Scientist: How does a small protein grip a mostly helical surface where aromatic and aliphatic side chains lie among acids and bases? It has to cover the greasy parts without stranding a charge away from water. That is the problem at this site on the Tfp pilus assembly protein PilF.

The target sequence is: MPKPGTEGSSVHRKLPKVKRVQTDDERVDEDLKVAKFYMRDDNLPGAYLRAQDAVKTQPDYSAAHYALAEIAQKMKKKDEAIAEFQTYLKLDPDGERAKEAHKALDQLK

The starting minibinder, of 70 residues, is: PESPAERAERIRQLKARLEEIAERLAAAPEGERRRLAAEFRQVFAALDQIIQRNGLRIPRPYSQILMSLQ

Predicted complex (target, then binder):
């Protein structure tokens, strides 16, 4: 008797009765809030992974880039911090953090 | 390096511990909540690090509990 489940794609992704899948907006919001919490606890690797996921999930969301830049800067990842601050300013030149992003770039360069 | 079976067991154990702490937090007096909150944060971060590298997510209710501890 063959093993019907050996081919993954149809092995029965169960649709019914599962809870709603998290939207990209919800995922990114959670990522950034958890990252902020990790930053308060000085868990830079955890914060970095969460901010990276936020940027990957919504690459045109300026707040995600600012968070990643700030975390990268604290981790001494200079080139990444510069790139992410620059991306923030490209996406949101008059944004809430624009002055801080410019100041951070001046300090990193 | 950790085998996939060992990682799955460690994830299961961390998940079970996280669930137990969450239940205790719901009923805890104020003094005990601080200790339980510290344990919750430690277990949450340990689980999150393992499962996020594998593309998985801690269920949202536990992330909401984490946020409430601030």
């Amino acid at each position: 008797m063959p093993k019907p489940g050996t081919e993954g794609s149809s092995v029965h992704r169960k649709l019914p009765k599962v809870k709603r899948v998290q939207t990209d907006d919800e995922r990114v919001d959670e990522d950034l809030k958890v990252a902020k919490f990790y930053m308060r606890d000085d868990n830079l690797p955890g914060a970095y992974l969460r901010a990276q996921d936020a940027v990957k999930t919504q690459p045109d969301y300026s707040a995600a880039h600012y968070a990643l830049a700030e975390i990268a800067q604290k981790m001494k990842k200079k080139d990444e911090a510069i790139a992410e601050f620059q991306t923030y300013l490209k996406l949101d030149p008059d944004g809430e953090r624009a002055k801080e992003a410019h100041k951070a770039l001046d300090q990193l360069k | 390096p950790e085998s996939p079976a060992e990682r799955a067991e460690r994830i299961r154990q961390l998940k079970a511990r996280l669930e137990e702490i969450a239940e205790r937090l719901a009923a805890a007096p104020e003094g005990e909540r601080r200790r339980l909150a510290a344990e919750f944060r430690q277990v949450f971060a340990a689980l999150d690090q393992i499962i996020q590298r594998n593309g998985l997510r801690i269920p949202r209710p536990y992330s909401q509990i984490l946020m409430s501890l601030q």

Colleague: Every structure and binding effect we discuss is predicted by computation, and none is measured. Each trial is compared with the parent sequence, the best design so far, which changes only when a variant improves on it.

Scientist: What happens with Gln52Met+Ser63Thr in the binder?

Colleague: Gln52, in helix 2, only grazes target Leu49 and Arg50, while Ser63, in helix 3, hydrogen-bonds to target Glu30. Predicted affinity rises, and both replacements enter the parent sequence. Met52 lies against target Arg50 and Asp53, and Thr63 touches Glu30 without the hydrogen bond. Closer packing by methionine may explain the gain, but the trial cannot separate the two replacements.

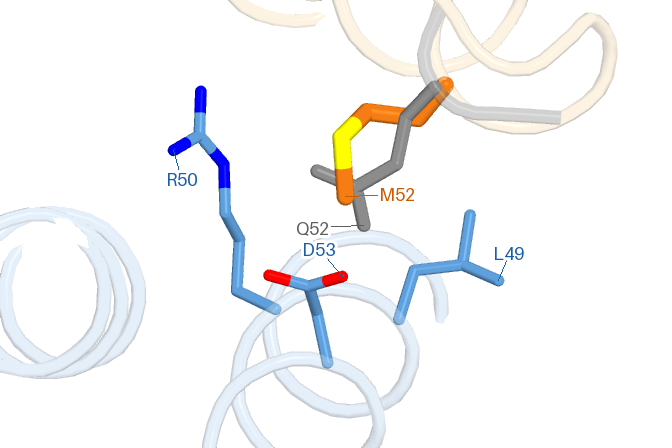
Gln52Met beside target Leu49, Arg50 and Asp53, with the old side chain gray, the new one orange and target residues blue. Each close-up shows one of several predicted models, with close polar atoms joined by dashes; the description keeps to bonds found in a majority of the models.

Scientist: And Arg41Glu+Phe44Leu?

Colleague: Both sit in helix 2. Arg41 rests on target Phe37 and forms a salt bridge with target Asp41, and Phe44 meets target Tyr38. Predicted affinity falls sharply, and no reliable bound arrangement emerges. Glutamate could repel Asp41 and leucine could fill the aromatic ring's space poorly; either might be responsible.

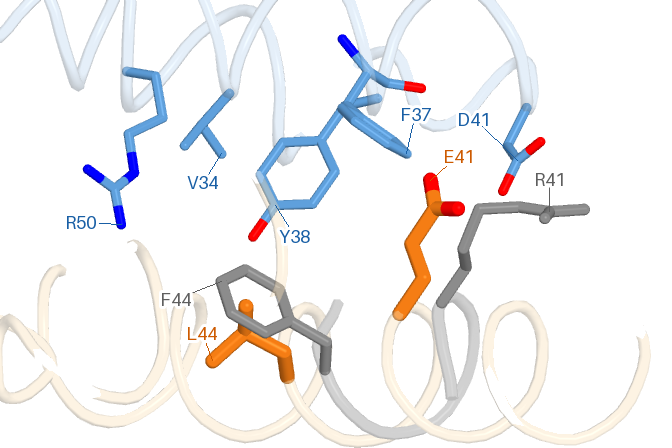
Arg41Glu+Phe44Leu with target Val34, Phe37, Tyr38, Asp41 and Arg50.

Scientist: What about Thr63His+Gln70Tyr?

Colleague: Thr63 touches target Glu30, and Gln70, at the binder's tail, touches target Phe37. Here predicted affinity falls. His63 reaches target Val34 as well as Glu30, but Tyr70 finds no lasting contact. The loss at the tail may matter, or histidine may fit less well despite its reach.

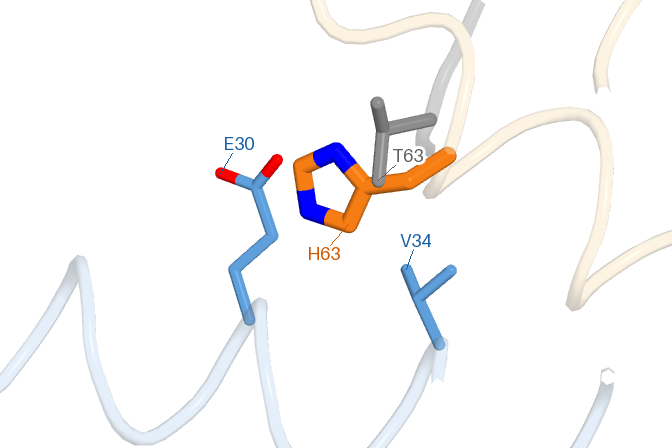
Thr63His beside target Glu30 and Val34.

Scientist: How does Gln49Asn fare?

Colleague: Binder Gln49, in helix 2, leans on target Leu49. Predicted affinity is about the same, so the parent sequence stands. The shorter asparagine loses that contact, which suggests it contributes little.

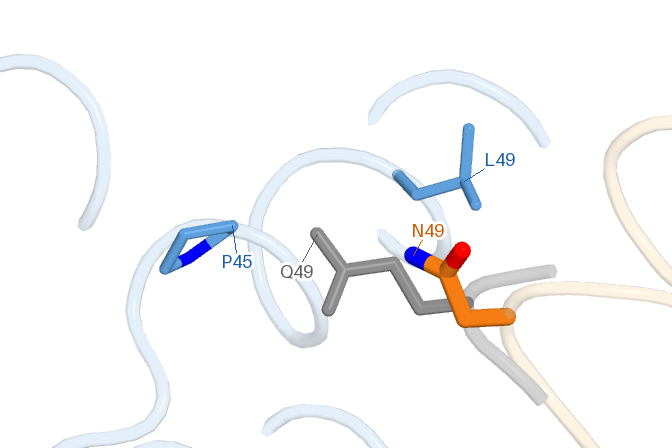
Gln49Asn with target Pro45 and Leu49.

Scientist: What does Pro59Leu do?

Colleague: Pro59 lies in the loop before helix 3, with no consistent target contact. Predicted affinity falls. Leucine has no partner either, although binder Thr63 gains a hydrogen bond to target Glu30. The contacts do not explain the loss; proline's restricted backbone may help shape the loop.

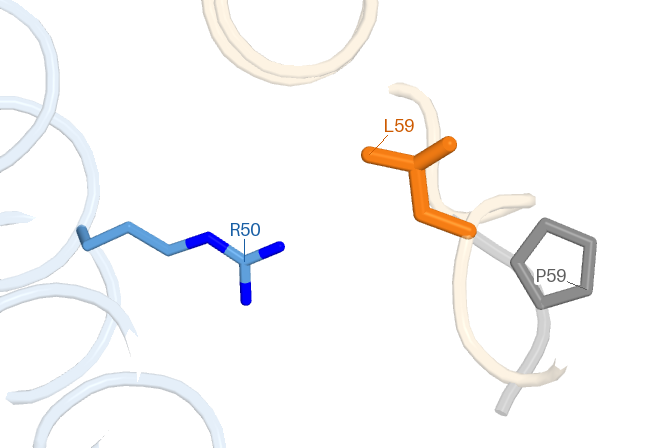
Pro59Leu with target Arg50, the old binder superimposed on the new pose.

Scientist: And Arg57Met, in the same loop?

Colleague: Arg57 forms salt bridges with target Glu30, Asp31 and Asp53. It also lies against target Arg27, close to the positive charges of that residue and target Arg50. Predicted affinity holds roughly level, and arginine stays. Met57 packs against Arg27 and Glu30, and binder Thr63 gains a hydrogen bond to Glu30. These contacts and relief from repulsion plausibly offset the lost salt bridges.

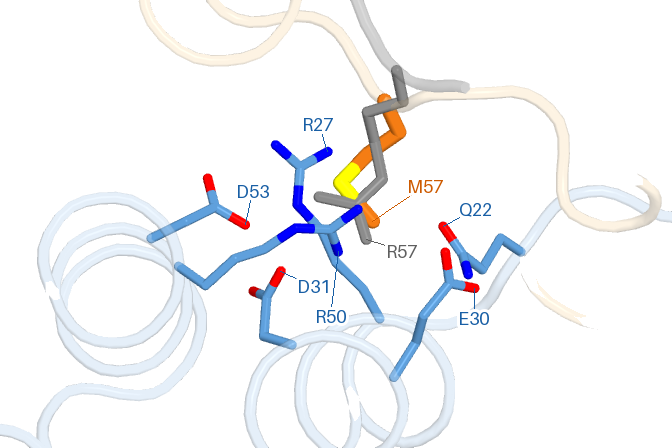
Arg57Met among target Arg27, Glu30, Asp31, Arg50 and Asp53.

Scientist: What comes of Ala45Leu?

Colleague: Ala45, in helix 2, sits against target Tyr38. There is a large fall in predicted affinity. Leu45 still touches Tyr38 and now reaches target Asp41. It probably crowds a spot suited to a methyl group, while bringing hydrocarbon up to a carboxylate. An added contact need not be a favorable one.

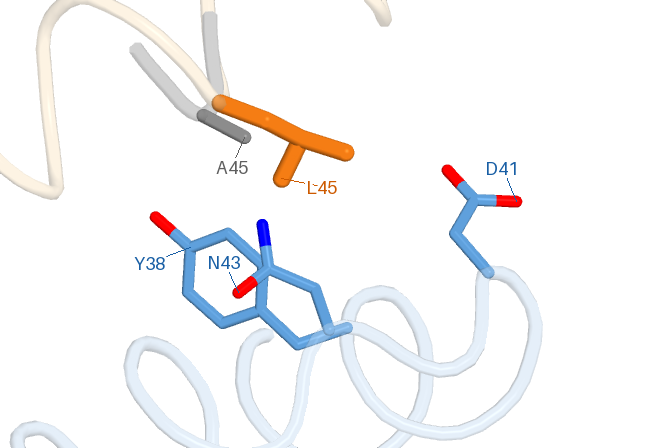
Ala45Leu beside target Tyr38, Asp41 and Asn43.

Scientist: How about Phe44Leu+Leu66Gln?

Colleague: Phe44 contacts target Tyr38, and Leu66, in helix 3, covers target Val34 and Phe37. Predicted affinity falls steeply, leaving the binder's placement uncertain. Shrinking one hydrophobic side chain and making the other polar probably weakens the nonpolar center of the interface, though their shares are unknown.

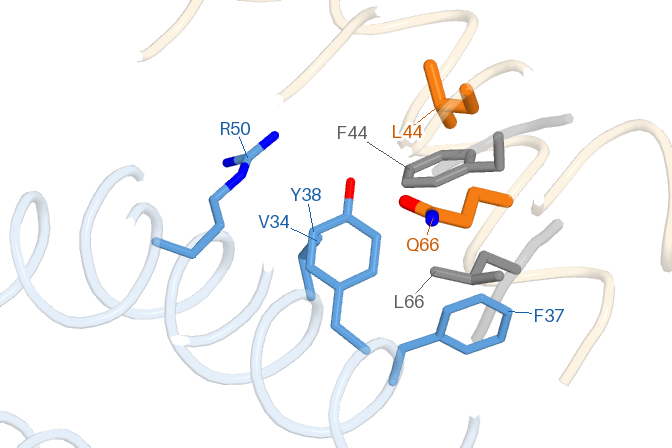
Phe44Leu+Leu66Gln with target Val34, Phe37, Tyr38 and Arg50.

Scientist: And Phe44Gln+Leu66Phe, at those same positions?

Colleague: Again the parent's contacts are with target Tyr38 for Phe44, and target Val34 and Phe37 for Leu66. Predicted affinity falls a long way, with no dependable model of the complex. A ring at binder position 66 apparently cannot make up for a polar residue at 44, and may itself fit badly.

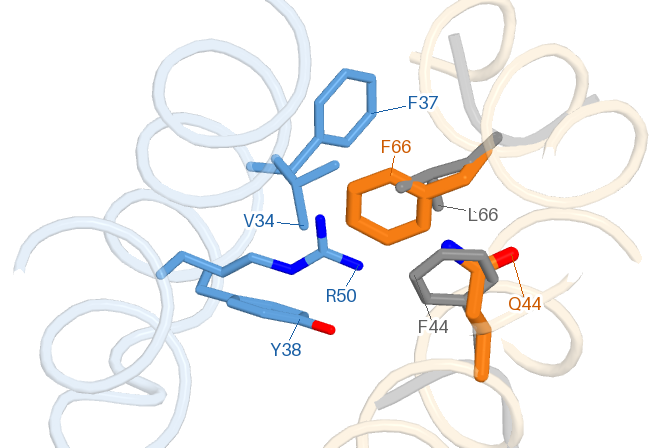
Phe44Gln+Leu66Phe overlaid on the earlier design's pose, with target Val34, Phe37, Tyr38 and Arg50.

Scientist: What follows from Met52Phe+Arg57Ile?

Colleague: Met52 lies against target Arg50 and Asp53, while Arg57 touches target Arg27 and pairs with the nearby acids. Predicted affinity falls heavily, and the binder shifts. Phe52 adds target Leu49 to its contacts and binder Thr63 hydrogen-bonds to target Glu30, but Ile57 keeps only Arg27. A rigid ring or a branched chain may adapt less well than the flexible residues they replace.

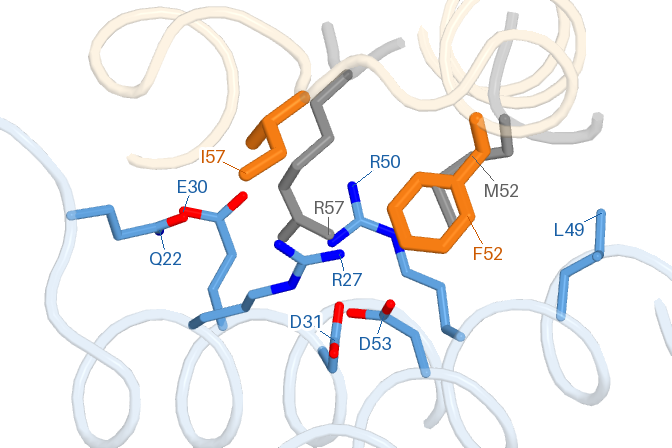
Met52Phe+Arg57Ile with target Arg27, Glu30, Asp31, Leu49, Arg50 and Asp53.

Scientist: What about Asp48Glu+Arg53Tyr?

Colleague: In helix 2, Asp48 touches and hydrogen-bonds to target Tyr38 and forms a salt bridge with target Arg50. Arg53 just brushes target Leu49. The pair makes predicted affinity fall sharply. Glu48 keeps aspartate's interactions and Tyr53 settles on Leu49, yet binder Phe44 and Ala45 lose Tyr38, and binder Arg41 loses its bridge to target Asp41. The longer acid or the new ring may lever the helix away.

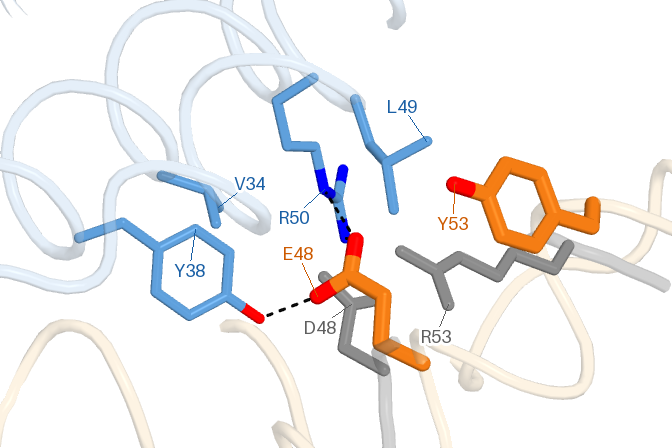
Asp48Glu+Arg53Tyr with target Val34, Tyr38, Leu49 and Arg50.

Scientist: And the trial of Arg41Met+Arg57Asn?

Colleague: Arg41 meets target Phe37 and Asp41, and Arg57 bridges to target Glu30, Asp31 and Asp53. Predicted affinity falls. The binder moves, with Met41 still on Phe37 and Asn57 lacking a steady partner. Losing salt bridges without new packing in exchange is a likely cause, at either position or both.

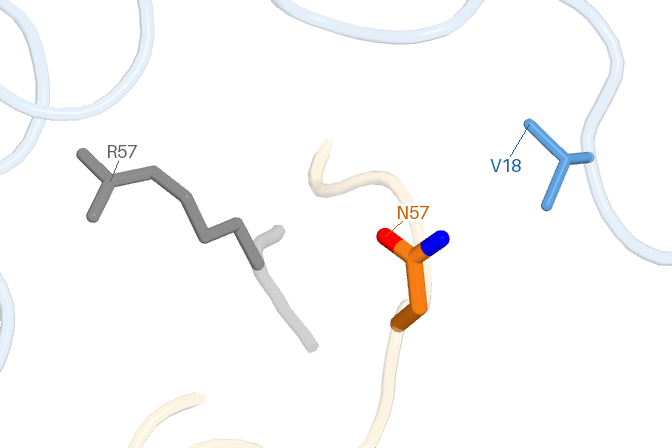
Arg57Asn with target Val18, the old binder superimposed on the new pose.

Scientist: How does Asp48Phe+Thr63Asp turn out?

Colleague: Asp48 engages target Tyr38 and Arg50, and Thr63 rests on target Glu30. Predicted affinity falls greatly, and the binder cannot be placed with confidence. Phenylalanine can supply neither the hydrogen bond nor the salt bridge, and Asp63 would face another acid, so both are plausible causes.

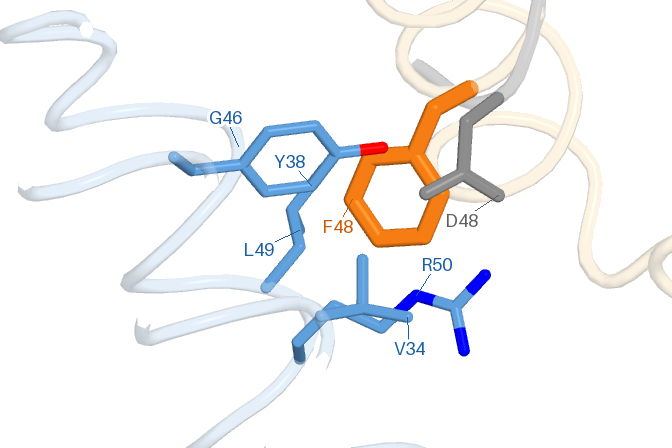
Asp48Phe overlaid on the earlier design's pose, with target Val34, Tyr38, Leu49 and Arg50.

Scientist: What does Arg57Phe do alone?

Colleague: It replaces the arginine lying between target Arg27 and the acids Glu30, Asp31 and Asp53. Predicted affinity falls steeply. Phe57 makes no stable target contact. Since methionine is tolerated, lost charge alone seems insufficient; the ring probably cannot reach in as a slender, flexible chain can.

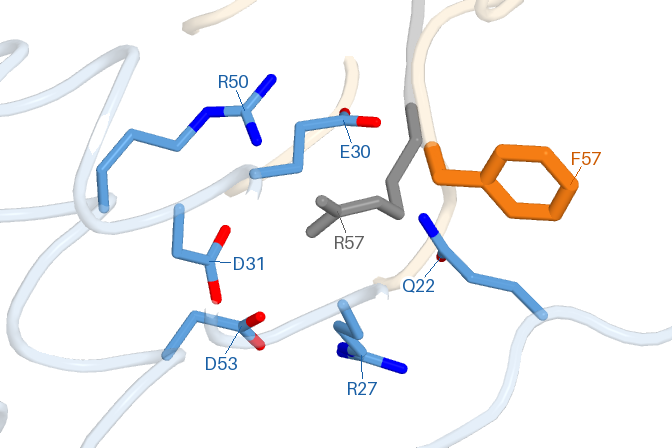
Arg57Phe with target Arg27, Glu30, Asp31, Arg50 and Asp53.

Scientist: And Arg57Val+Leu66Lys?

Colleague: Arg57 pairs with those same target acids, and Leu66 covers target Val34 and Phe37. The fall in predicted affinity is large, and no trustworthy pose results. Valine is probably too short for arginine's place, and lysine would bring charge onto a nonpolar patch. This trial isolates neither effect.

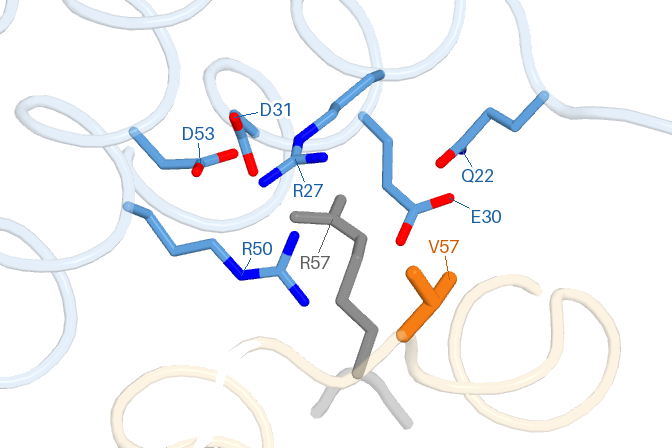
Arg57Val with target Arg27, Glu30, Asp31, Arg50 and Asp53.

Scientist: What happens with Met52Asp?

Colleague: Met52 packs against target Arg50 and Asp53. With aspartate there, predicted affinity falls. Asp52 holds no regular contact, even with the oppositely charged Arg50. It may be too short, or be repelled by Asp53, and the result supports a useful role for methionine's packing.

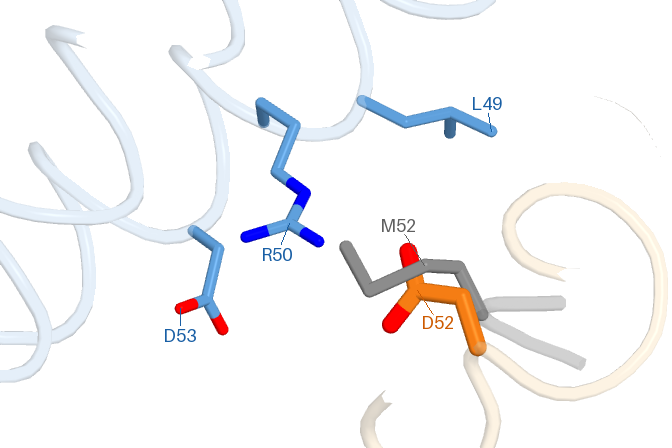
Met52Asp with target Leu49, Arg50 and Asp53.

Scientist: How about Phe44Ala?

Colleague: This removes the ring that meets target Tyr38. Predicted affinity falls sharply. Ala44 scarcely reaches Tyr38, and the binder repositions. Its Arg57 trades target Glu30 and Asp31 for Asp24, its Pro59 meets target Val18, and its Arg60 hydrogen-bonds to target Gln22. These gains do not compensate, suggesting that Phe44 seats the whole interface.

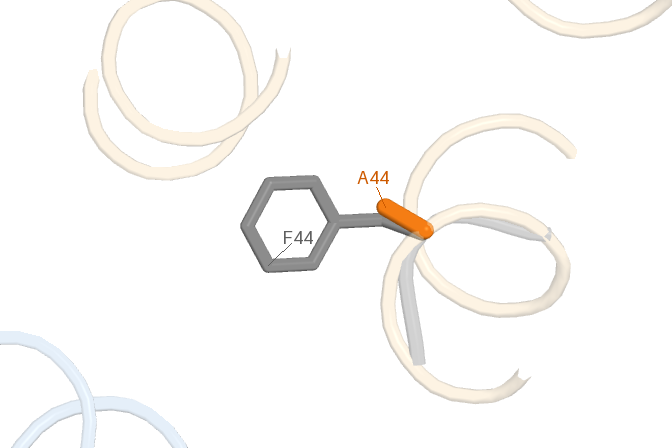
Phe44Ala, with the old binder superimposed on the new pose and no target residue near enough to draw.

Scientist: And Asn54Gln?

Colleague: Asn54, in helix 2, has no persistent target contact. Predicted affinity rises, and the replacement joins the parent sequence. Gln54 has no such contact either, so the interface offers no explanation. Glutamine generally suits helices better than asparagine and may steady this one.

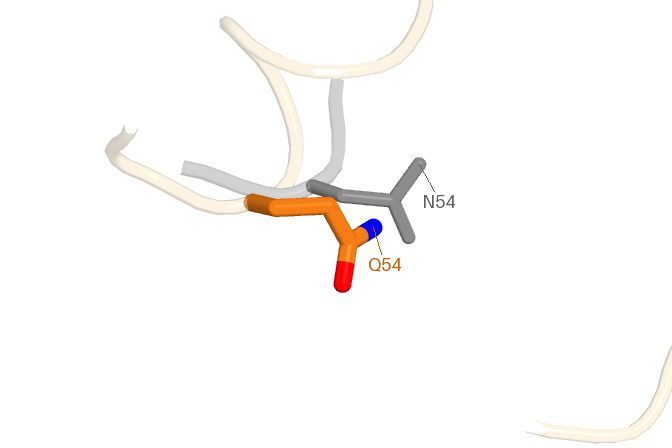
Asn54Gln, with no target residue near enough to draw.

Scientist: Which design comes out best overall?

Colleague: The one carrying Gln52Met+Asn54Gln+Ser63Thr, with higher predicted affinity than the start and a confidently modelled interface.

Its sequence is: PESPAERAERIRQLKARLEEIAERLAAAPEGERRRLAAEFRQVFAALDQIIMRQGLRIPRPYTQILMSLQ

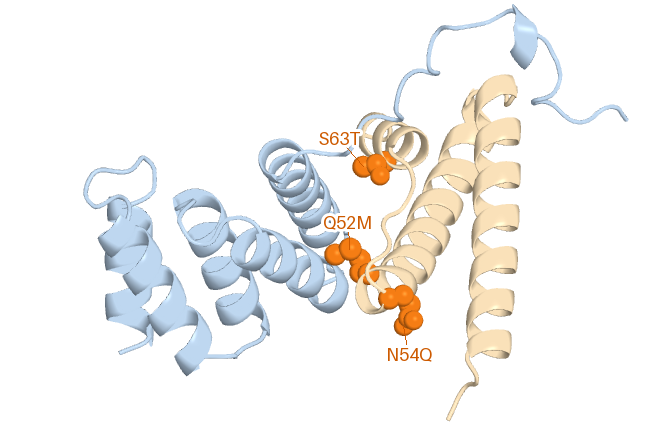
The final complex, with the target pale blue, the binder pale orange and side chains that differ from the start as orange spheres.

Scientist: So what does this target want from a binder?

Colleague: The predictions favor a close fit around target Tyr38: aromatic Phe44, small Ala45 and the short acid Asp48, which also pairs with target Arg50. Hydrophobic Leu66 and Met67 on the binder cover target Val34 and Phe37, and its Arg41 pairs with target Asp41. The evidence is direct for binder positions 44 and 45, whereas 41, 48 and 66 change only in pairs and 67 is untested.

Around that center, the predictions favor flexible Met52 against target Arg50 and Asp53, and a long, flexible arginine or methionine at binder position 57. Binder Thr63 rests on target Glu30 and binder Gln70 hydrogen-bonds to target Arg40, while Gln54 and Pro59 may support the binder's own shape. They disfavor removing the ring at 44, adding bulk at 45, aspartate at 52, a ring at 57 and, less certainly, polar or charged side chains at 66.